The starting design is an antibody Fv modelled against a SirA family protein from Tistrella. All structures, and whether each mutation helps or harms binding, are computed predictions that no measurement has confirmed.

Target sequence: MQAGTTGAGEPQSPGNFQAPGNPQAPANPQAPGNPDGPVALVVDAEGLVCPWPVLKARKALNTLAAGAVIEVIATDPASYIDIPAFCDTGGHVLLDQRRDGPRFVYRVRKGAGD

Starting design: VH: QVQLQESGPGLVKPSETLSLTCTVSGFSISGGAWHWVRQAPGKGLEWLGVIAHATFDYYNTPFTSRLTISVDTSKNQFSLKLSSVTAADTAVYYCARLYYFAFDHWGQGTLVTVSS VL: EIVLTQSPDFQSVTPKEKVTITCRASQSVFEFLHWYQQKPDQSPKLLIKHASTLESGIPSRFSGSGSGTDFTLTINSLEAEDAATYYCQQRFSRPATFGQGTKLEIK

Computed backbone of the complex, before any changes:
């Protein structure tokens, strides 16, 4: 018999680890806001201006199951306002929002939907 | 609830600087994107520019040489200065908040007349 | 810059009628098209956000539809208080732009 597991972990205050080219397996419970945690997809929005960081994040989340976590990397300062608003409006959870040098890094967990 | 209120002189002489302040209540100015929009008498709405505190500002192309938008976080206010005004700058000036691409809150507007 | 063109510029309307106002964008803005009502001597008021989402506190006789470049605001049973100028707006890209406005007057 199966024990499918879809648990939410406790959010973490992690270090700044990101493994390029390390795709996350989408099959299982999502980790908290740990930078080394299971990220299903990294969304590269560097150099893109509003609204493209939000649109790329939305497109990525649309390919994933509820509970999946993406990381969004942007450089447009407007994303600092727009990504939280997108999460609020779309029913997603903003797990982390930080500035990392010239970049803004977001961790977003896809909500259950409607 | 977020509220915005414009204040400043209603009459400005040509060639001088138009200066307005928008007071924000019910939301921290540090967390939003704050805009100025104007409307000349009998005309449509014209976007002037935006400020997001400590992150960016951006001005509509016709105004890049004359417009400055600034924030005073201690007063939860943002301000507009438009230099070298002419009669063409006579308008009702609105402050507004953009949230997820829409202007969801507006001030009541203040008429500024440019006249000798 | 994204140009928004509204139609009609002006319409004289009778209470209880269904009124339709259109907005066409010069390039796709996806659903990021918003509608505002402005009564004389008042500030604009957000009616519809993101093409079709009714803003809190707005009567259900207002509705919006469309995506991409073609959008519609509908007032299903016009009330006298709906006499106003209506604007569409985008900030899909900077600068933010507004349509030229549609003025509704009561016959």
């Amino acid at each position: 018999m199966q024990a499918g597991t879809t648990g939410a972990g406790e959010p973490q205050s992690p270090g700044n680890f990101q493994a390029p080219g390390n795709p996350q397996a989408p099959a299982n419970p999502q980790a908290p806001g740990n930078p080394d945690g299971p990220v299903a997809l990294v969304v590269d929005a560097e150099g893109l201006v509003c609204p493209w960081p939000v649109l790329k994040a939305r497109k990525a989340l649309n390919t994933l199951a509820a509970g999946a976590v993406i990381e969004v990397i942007a450089t447009d300062p407007a994303s600092y306002i727009d990504i939280p608003a997108f999460c609020d409006t779309g029913g997603h959870v903003l797990l982390d929002q930080r500035r990392d040098g010239p970049r803004f890094v977001y961790r977003v967990r896809k909500g259950a939907g409607d | 609830q977020v509220q915005l209120q414009e204040s400043g002189p209603g009459l400005v002489k040509p060639s001088e600087t138009l200066s307005l302040t928008c007071t924000v209540s019910g939301f921290s100015i540090s967390g939003g994107a704050w805009h100025w929009v104007r409307q000349a008498p009998g005309k449509g709405l014209e976007w002037l520019g935006v400020i997001a505190h400590a992150t960016f500002d951006y001005y509509n192309t016709p105004f890049t040489s004359r417009l400055t938008i600034s924030v005073d976080t201690s007063k939860n206010q943002f301000s507009l200065k438009l230099s070298s005004v002419t009669a063409a700058d006579t308008a009702v000036y609105y402050c507004a908040r953009l949230y997820y691409f829409a202007f969801d809150h507006w001030g009541q507007g203040t008429l500024v007349t440019v006249s000798s | 810059e994204i140009v928004l063109t509204q139609s009609p510029d002006f319409q004289s309307v009778t209470p209880k009628e269904k009124v339709t106002i259109t907005c066409r964008a010069s390039q796709s803005v996806f659903e990021f098209l918003h509608w505002y009502q402005q009564k004389p001597d008042q500030s604009p008021k957000l009616l519809i956000k993101h093409a079709s989402t009714l803003e809190s506190g707005i009567p259900s006789r207002f509705s919006g539809s469309g995506s991409g470049t073609d959008f519609t605001l509908t007032i299903n049973s016009l009330e006298a208080e709906d006499a106003a100028t209506y604007y569409c707006q985008q900030r899909f890209s900077r600068p933010a732009t507004f349509g030229q406005g549609t003025k509704l007057e009561i016959k």

Residues are numbered sequentially along each chain, not by an antibody scheme. The Fv sits on a largely helical surface. In the heavy chain, F56 of CDR-H2 rests on target P77 and A78. From CDR-H3, Y99 contacts target A85 and hydrogen-bonds to D88, Y100 lies against target V54, A85, F86 and T89, and F101 meets target C50, P51, V54 and D82. Light-chain F30, F32 and F92 together cover target P51, W52 and L55, while light-chain E31, R91 and R94 form salt bridges with target R58, D82 and D76, respectively.

Each mutant is made from, and compared with, the best design so far, called the template.

## Light-chain E31I

E31I in CDR-L1 is predicted to be strongly deleterious. Isoleucine cannot replace the glutamate's salt bridge to target R58, a likely cause, although the mutant has no reliable modelled pose. The starting design remains the template.

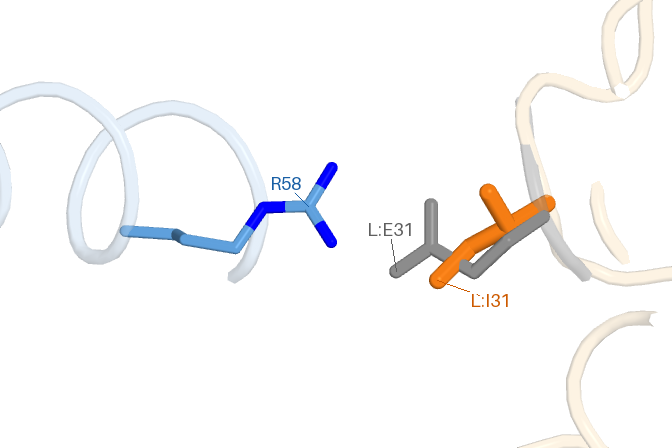
Light-chain E31I is laid onto the earlier pose beside target R58, with the old side chain gray, the new one orange and the target residue blue. The close-ups each come from a single predicted structure, whose polar contacts are dashed; some don't hold up in repeat predictions, and the text doesn't count them.

## Heavy-chain A54G

A54G in CDR-H2 is computed to be favorable and is carried forward. Alanine has no consistent target contact, whereas glycine grazes target R99. The pose shifts, and heavy-chain F56 gains contact with target I81. Removing the methyl group may give the loop room or flexibility to settle against the target.

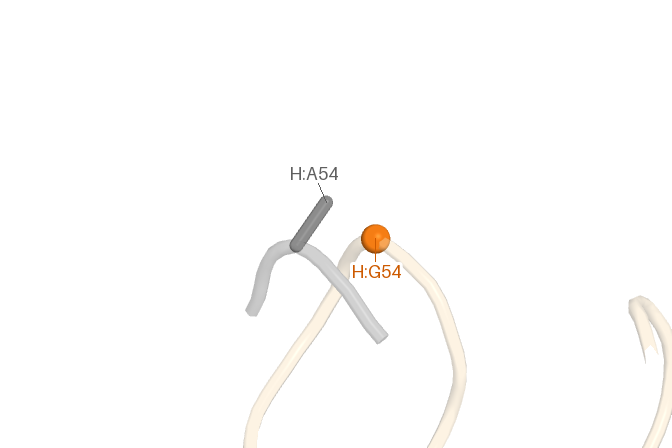
Heavy-chain A54G is shown, with no target residue near enough to draw.

## Light-chain F92W

F92W in CDR-L3 gives a large predicted loss. The template's phenylalanine lies against target P51 and L55, but the mutant cannot be placed with confidence. The larger indole may not fit this space, and phenylalanine stays.

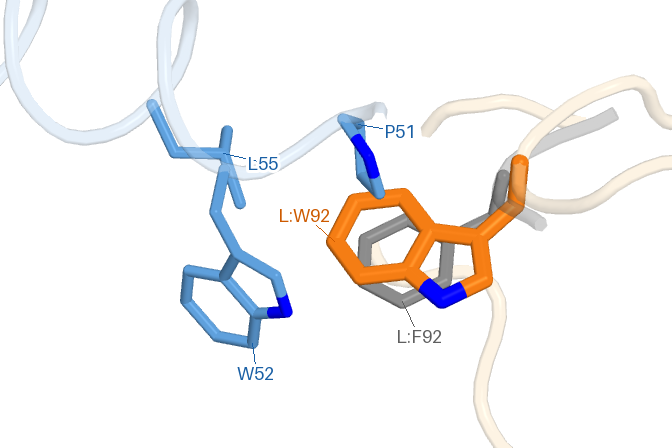
Light-chain F92W is shown with target P51, W52 and L55.

## Heavy-chain F56S

The F56S mutant is expected to be a much weaker binder and is set aside. Phenylalanine covers a nonpolar patch of target P77, A78 and I81. No dependable pose emerges with serine, which is probably too small and polar for that surface.

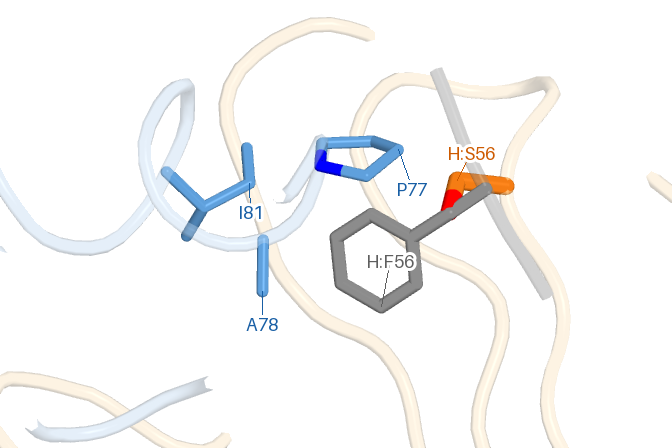
Heavy-chain F56S is overlaid on the earlier pose with target P77, A78 and I81.

## Heavy-chain Y100S

Y100S is computed to be highly unfavorable, so the template is unchanged. Tyrosine spans target V54, A85, F86 and T89. The mutant's placement is uncertain, but losing the ring presumably removes much of this packing.

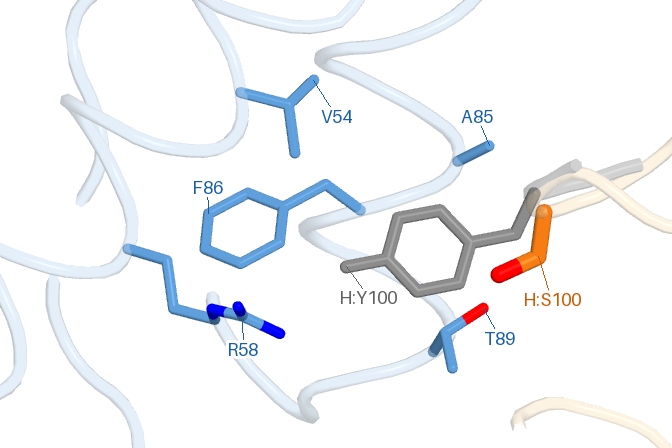
Heavy-chain Y100S is laid onto the earlier pose with target V54, R58, A85, F86 and T89.

## Heavy-chain T55Y

T55Y in CDR-H2 brings a predicted loss and is not kept. Threonine contacts target P77 in the template. Tyrosine meets target Y80 instead, and heavy-chain F56 loses target I81, suggesting that the bulky ring disturbs neighboring packing.

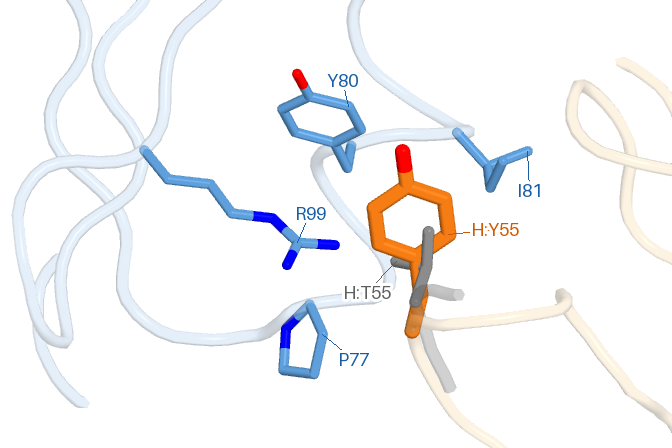
Heavy-chain T55Y is shown with target P77, Y80, I81 and R99.

## Heavy-chain T55I

T55I is predicted to be beneficial and enters the template. Isoleucine keeps the contact with target P77 and adds Y80, while light-chain R94 regains its salt bridge to target D76. Branched like threonine but nonpolar, isoleucine appears to extend the hydrophobic contact without tyrosine's bulk.

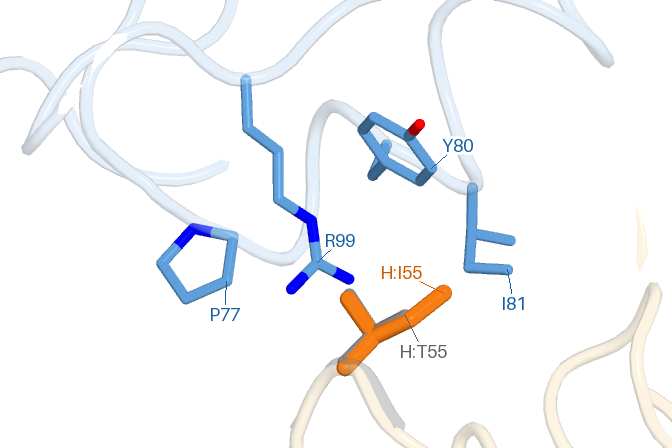
Heavy-chain T55I is shown with target P77, Y80, I81 and R99.

## Heavy-chain G32N

With G32N in CDR-H1, the Fv is expected to be a stronger binder, and this mutant becomes the template. Both glycine and asparagine only brush target I81, so the contacts do not explain the improvement.

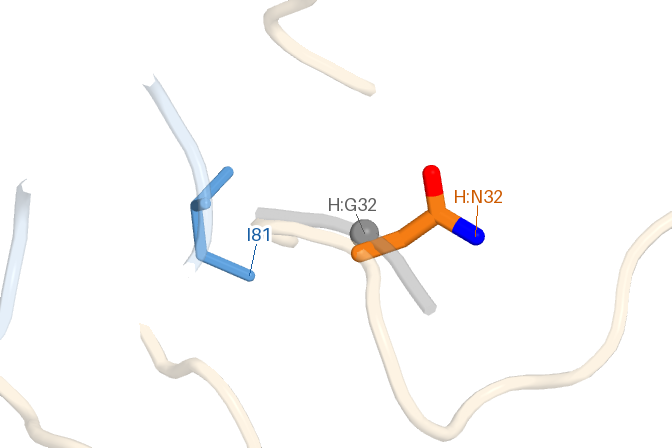
Heavy-chain G32N appears beside target I81.

## Heavy-chain Y99R

Y99R is predicted to be neutral, and tyrosine is retained. Both side chains contact target A85. Arginine replaces tyrosine's packing and hydrogen bond at target D88 with a salt bridge, apparently an even exchange.

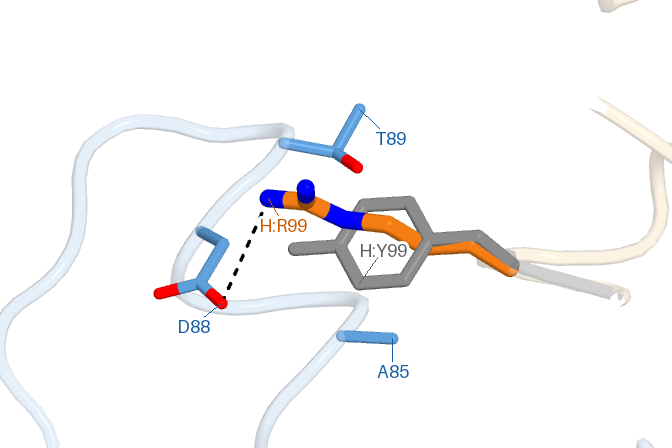
Heavy-chain Y99R is shown with target A85, D88 and T89, the old binder laid onto the new pose.

## Light-chain R91Q

R91Q in CDR-L3 yields a predicted gain and is carried forward. The salt bridge to target D82 disappears, and glutamine makes no lasting target contact. As the pose shifts, heavy-chain F101 picks up target V54, light-chain F32 reaches target P51, and light-chain F92 meets target W52. Heavy-chain F56 loses target I81, and heavy-chain Y99 stops packing against target D88. The new aromatic packing may outweigh these losses, since a salt bridge often repays little more than the cost of stripping water from its charges.

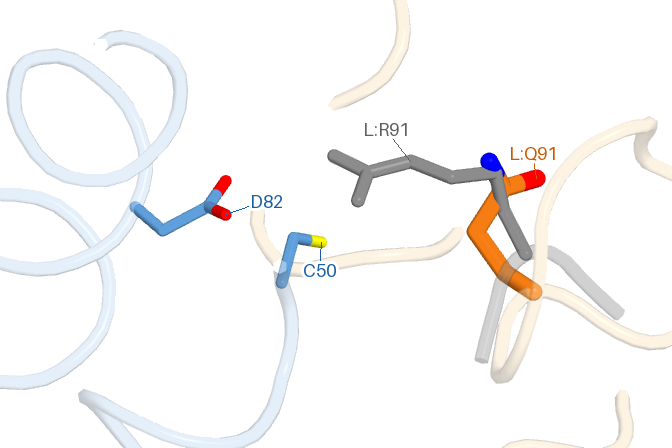
Light-chain R91Q is shown with target C50 and D82.

## Light-chain F30S

F30S in CDR-L1 is computed to make little difference and is not adopted. The ring's contact with target W52 is lost, serine makes no stable replacement, and the pose shifts. That contact seems dispensable, perhaps because light-chain F92 also covers target W52.

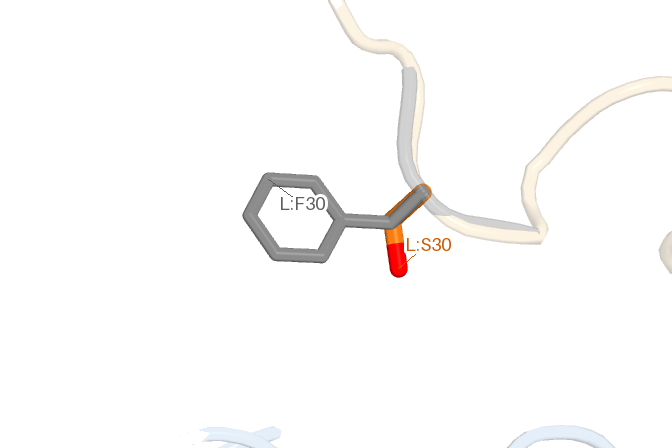
Light-chain F30S is shown with the old binder laid onto the new pose and no target residue close enough to draw.

## Heavy-chain Y100V

Y100V produces a large predicted loss, and tyrosine stays. Valine holds target A85 and T89 but no longer reaches V54 or F86. The pose shifts, and the template's backbone hydrogen bond from heavy-chain G54 to target R99 is lost. Together with the serine mutant, this suggests that the position needs a large ring's reach, which a short side chain lacks whether polar or not.

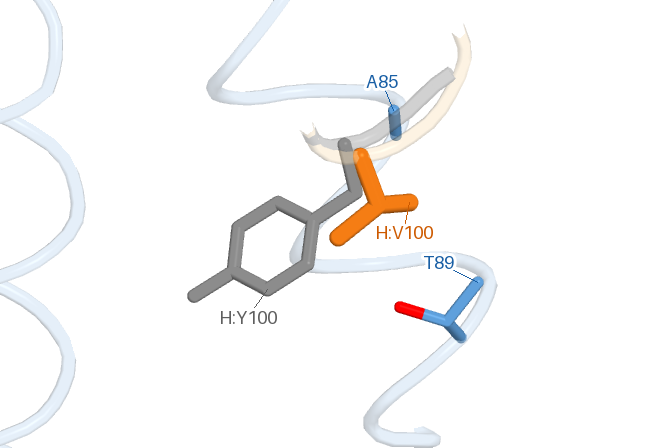
Heavy-chain Y100V is shown with target A85 and T89, the old binder overlaid on the new pose.

## Light-chain F92I

The F92I mutant is expected to bind about as well as the template, which is retained. Isoleucine keeps target P51 but gives up W52. In the shifted pose, light-chain F30 gains target L55, while heavy-chain F101 loses target V54 and light-chain F32 loses target P51. The site apparently accepts a smaller hydrophobic residue more readily than tryptophan.

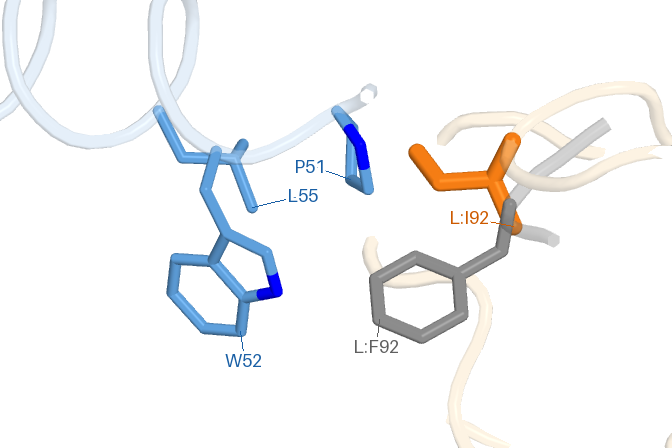
Light-chain F92I appears with target P51, W52 and L55.

## Light-chain E31D

E31D is predicted to be neutral, leaving glutamate in place. Aspartate preserves the salt bridge to target R58, although heavy-chain F101 loses target C50. Set against the isoleucine mutant, this suggests that negative charge matters more here than side-chain length.

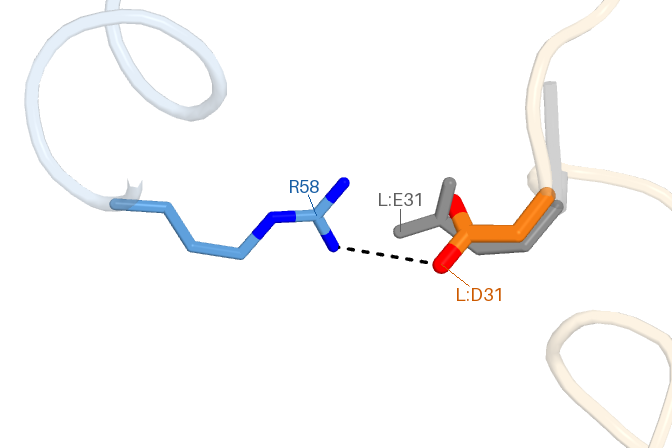
Light-chain E31D appears beside target R58.

## Heavy-chain F101K

F101K is computed to be strongly unfavorable and is dropped. Lysine forms a salt bridge with target D82 in a shifted pose, but the ring's packing across target C50, P51, V54 and D82 is gone. The charge pair seems a poor substitute for covering this mostly nonpolar patch.

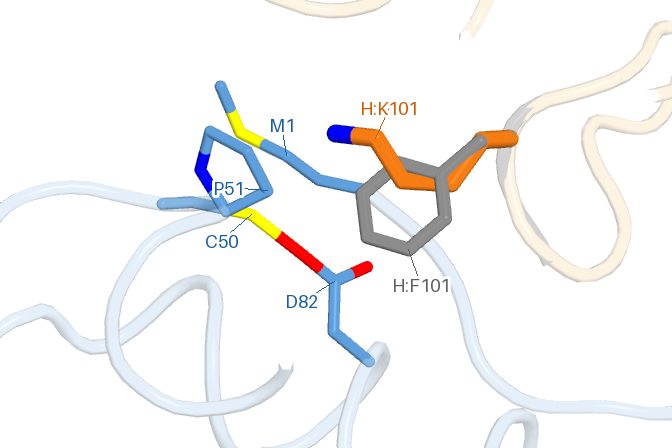
Heavy-chain F101K is shown with target M1, C50, P51 and D82, the old binder laid onto the new pose.

## Heavy-chain F56N

F56N is predicted to be severely deleterious, and the template stands. Phenylalanine contacts target P77 and A78, whereas asparagine keeps only P77. Heavy-chain F101 also loses target C50. As with serine, a smaller polar side chain appears ill suited to this surface.

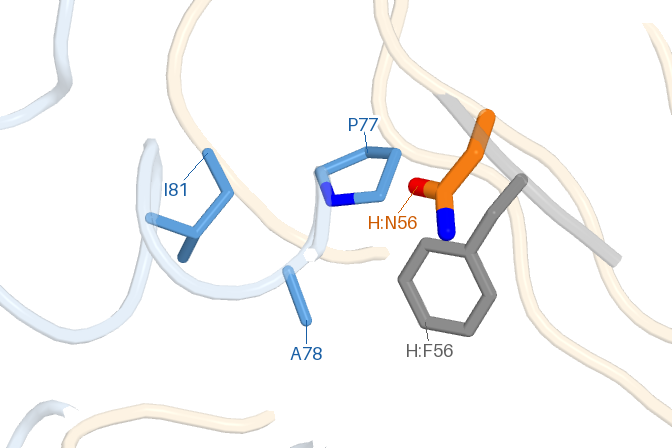
Heavy-chain F56N is shown with target P77, A78 and I81.

## Final design and target preferences

The best design combines heavy-chain G32N, A54G and T55I with light-chain R91Q. It is expected to be a much stronger binder than the starting design, and its interface is modelled with confidence.

Final design: VH: QVQLQESGPGLVKPSETLSLTCTVSGFSISGNAWHWVRQAPGKGLEWLGVIAHGIFDYYNTPFTSRLTISVDTSKNQFSLKLSSVTAADTAVYYCARLYYFAFDHWGQGTLVTVSS VL: EIVLTQSPDFQSVTPKEKVTITCRASQSVFEFLHWYQQKPDQSPKLLIKHASTLESGIPSRFSGSGSGTDFTLTINSLEAEDAATYYCQQQFSRPATFGQGTKLEIK

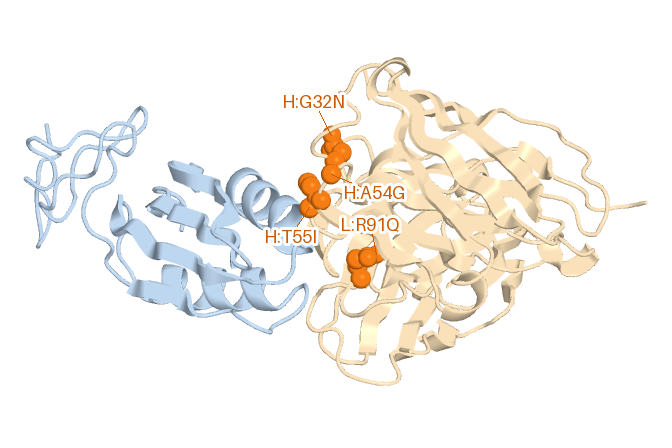
The final complex shows the target in pale blue and the binder in pale orange, with side chains that differ from the start as orange spheres.

The predictions favor an interface carried by heavy-chain aromatic rings: F56 on target P77 and A78, Y100 across target V54, A85, F86 and T89, and F101 over target C50, P51, V54 and D82. They also favor an acidic residue, glutamate or aspartate, at light-chain 31 opposite target R58, and phenylalanine or isoleucine at light-chain 92 against target P51.

Around this core, they prefer glycine at heavy-chain 54, whose backbone hydrogen-bonds to target R99, and isoleucine at heavy-chain 55, which covers target P77, Y80 and I81 in the final model. Asparagine at heavy-chain 32 and glutamine at light-chain 91 are favored despite little direct contact. Heavy-chain 99 accepts tyrosine or arginine facing target D88, and light-chain 30 tolerates serine.

The predictions disfavor replacing the core rings with small or charged side chains, removing the acid opposite target R58, and placing tyrosine at heavy-chain 55 or tryptophan at light-chain 92. Near target D82, well-fitted nonpolar packing appears to be worth more than a salt bridge.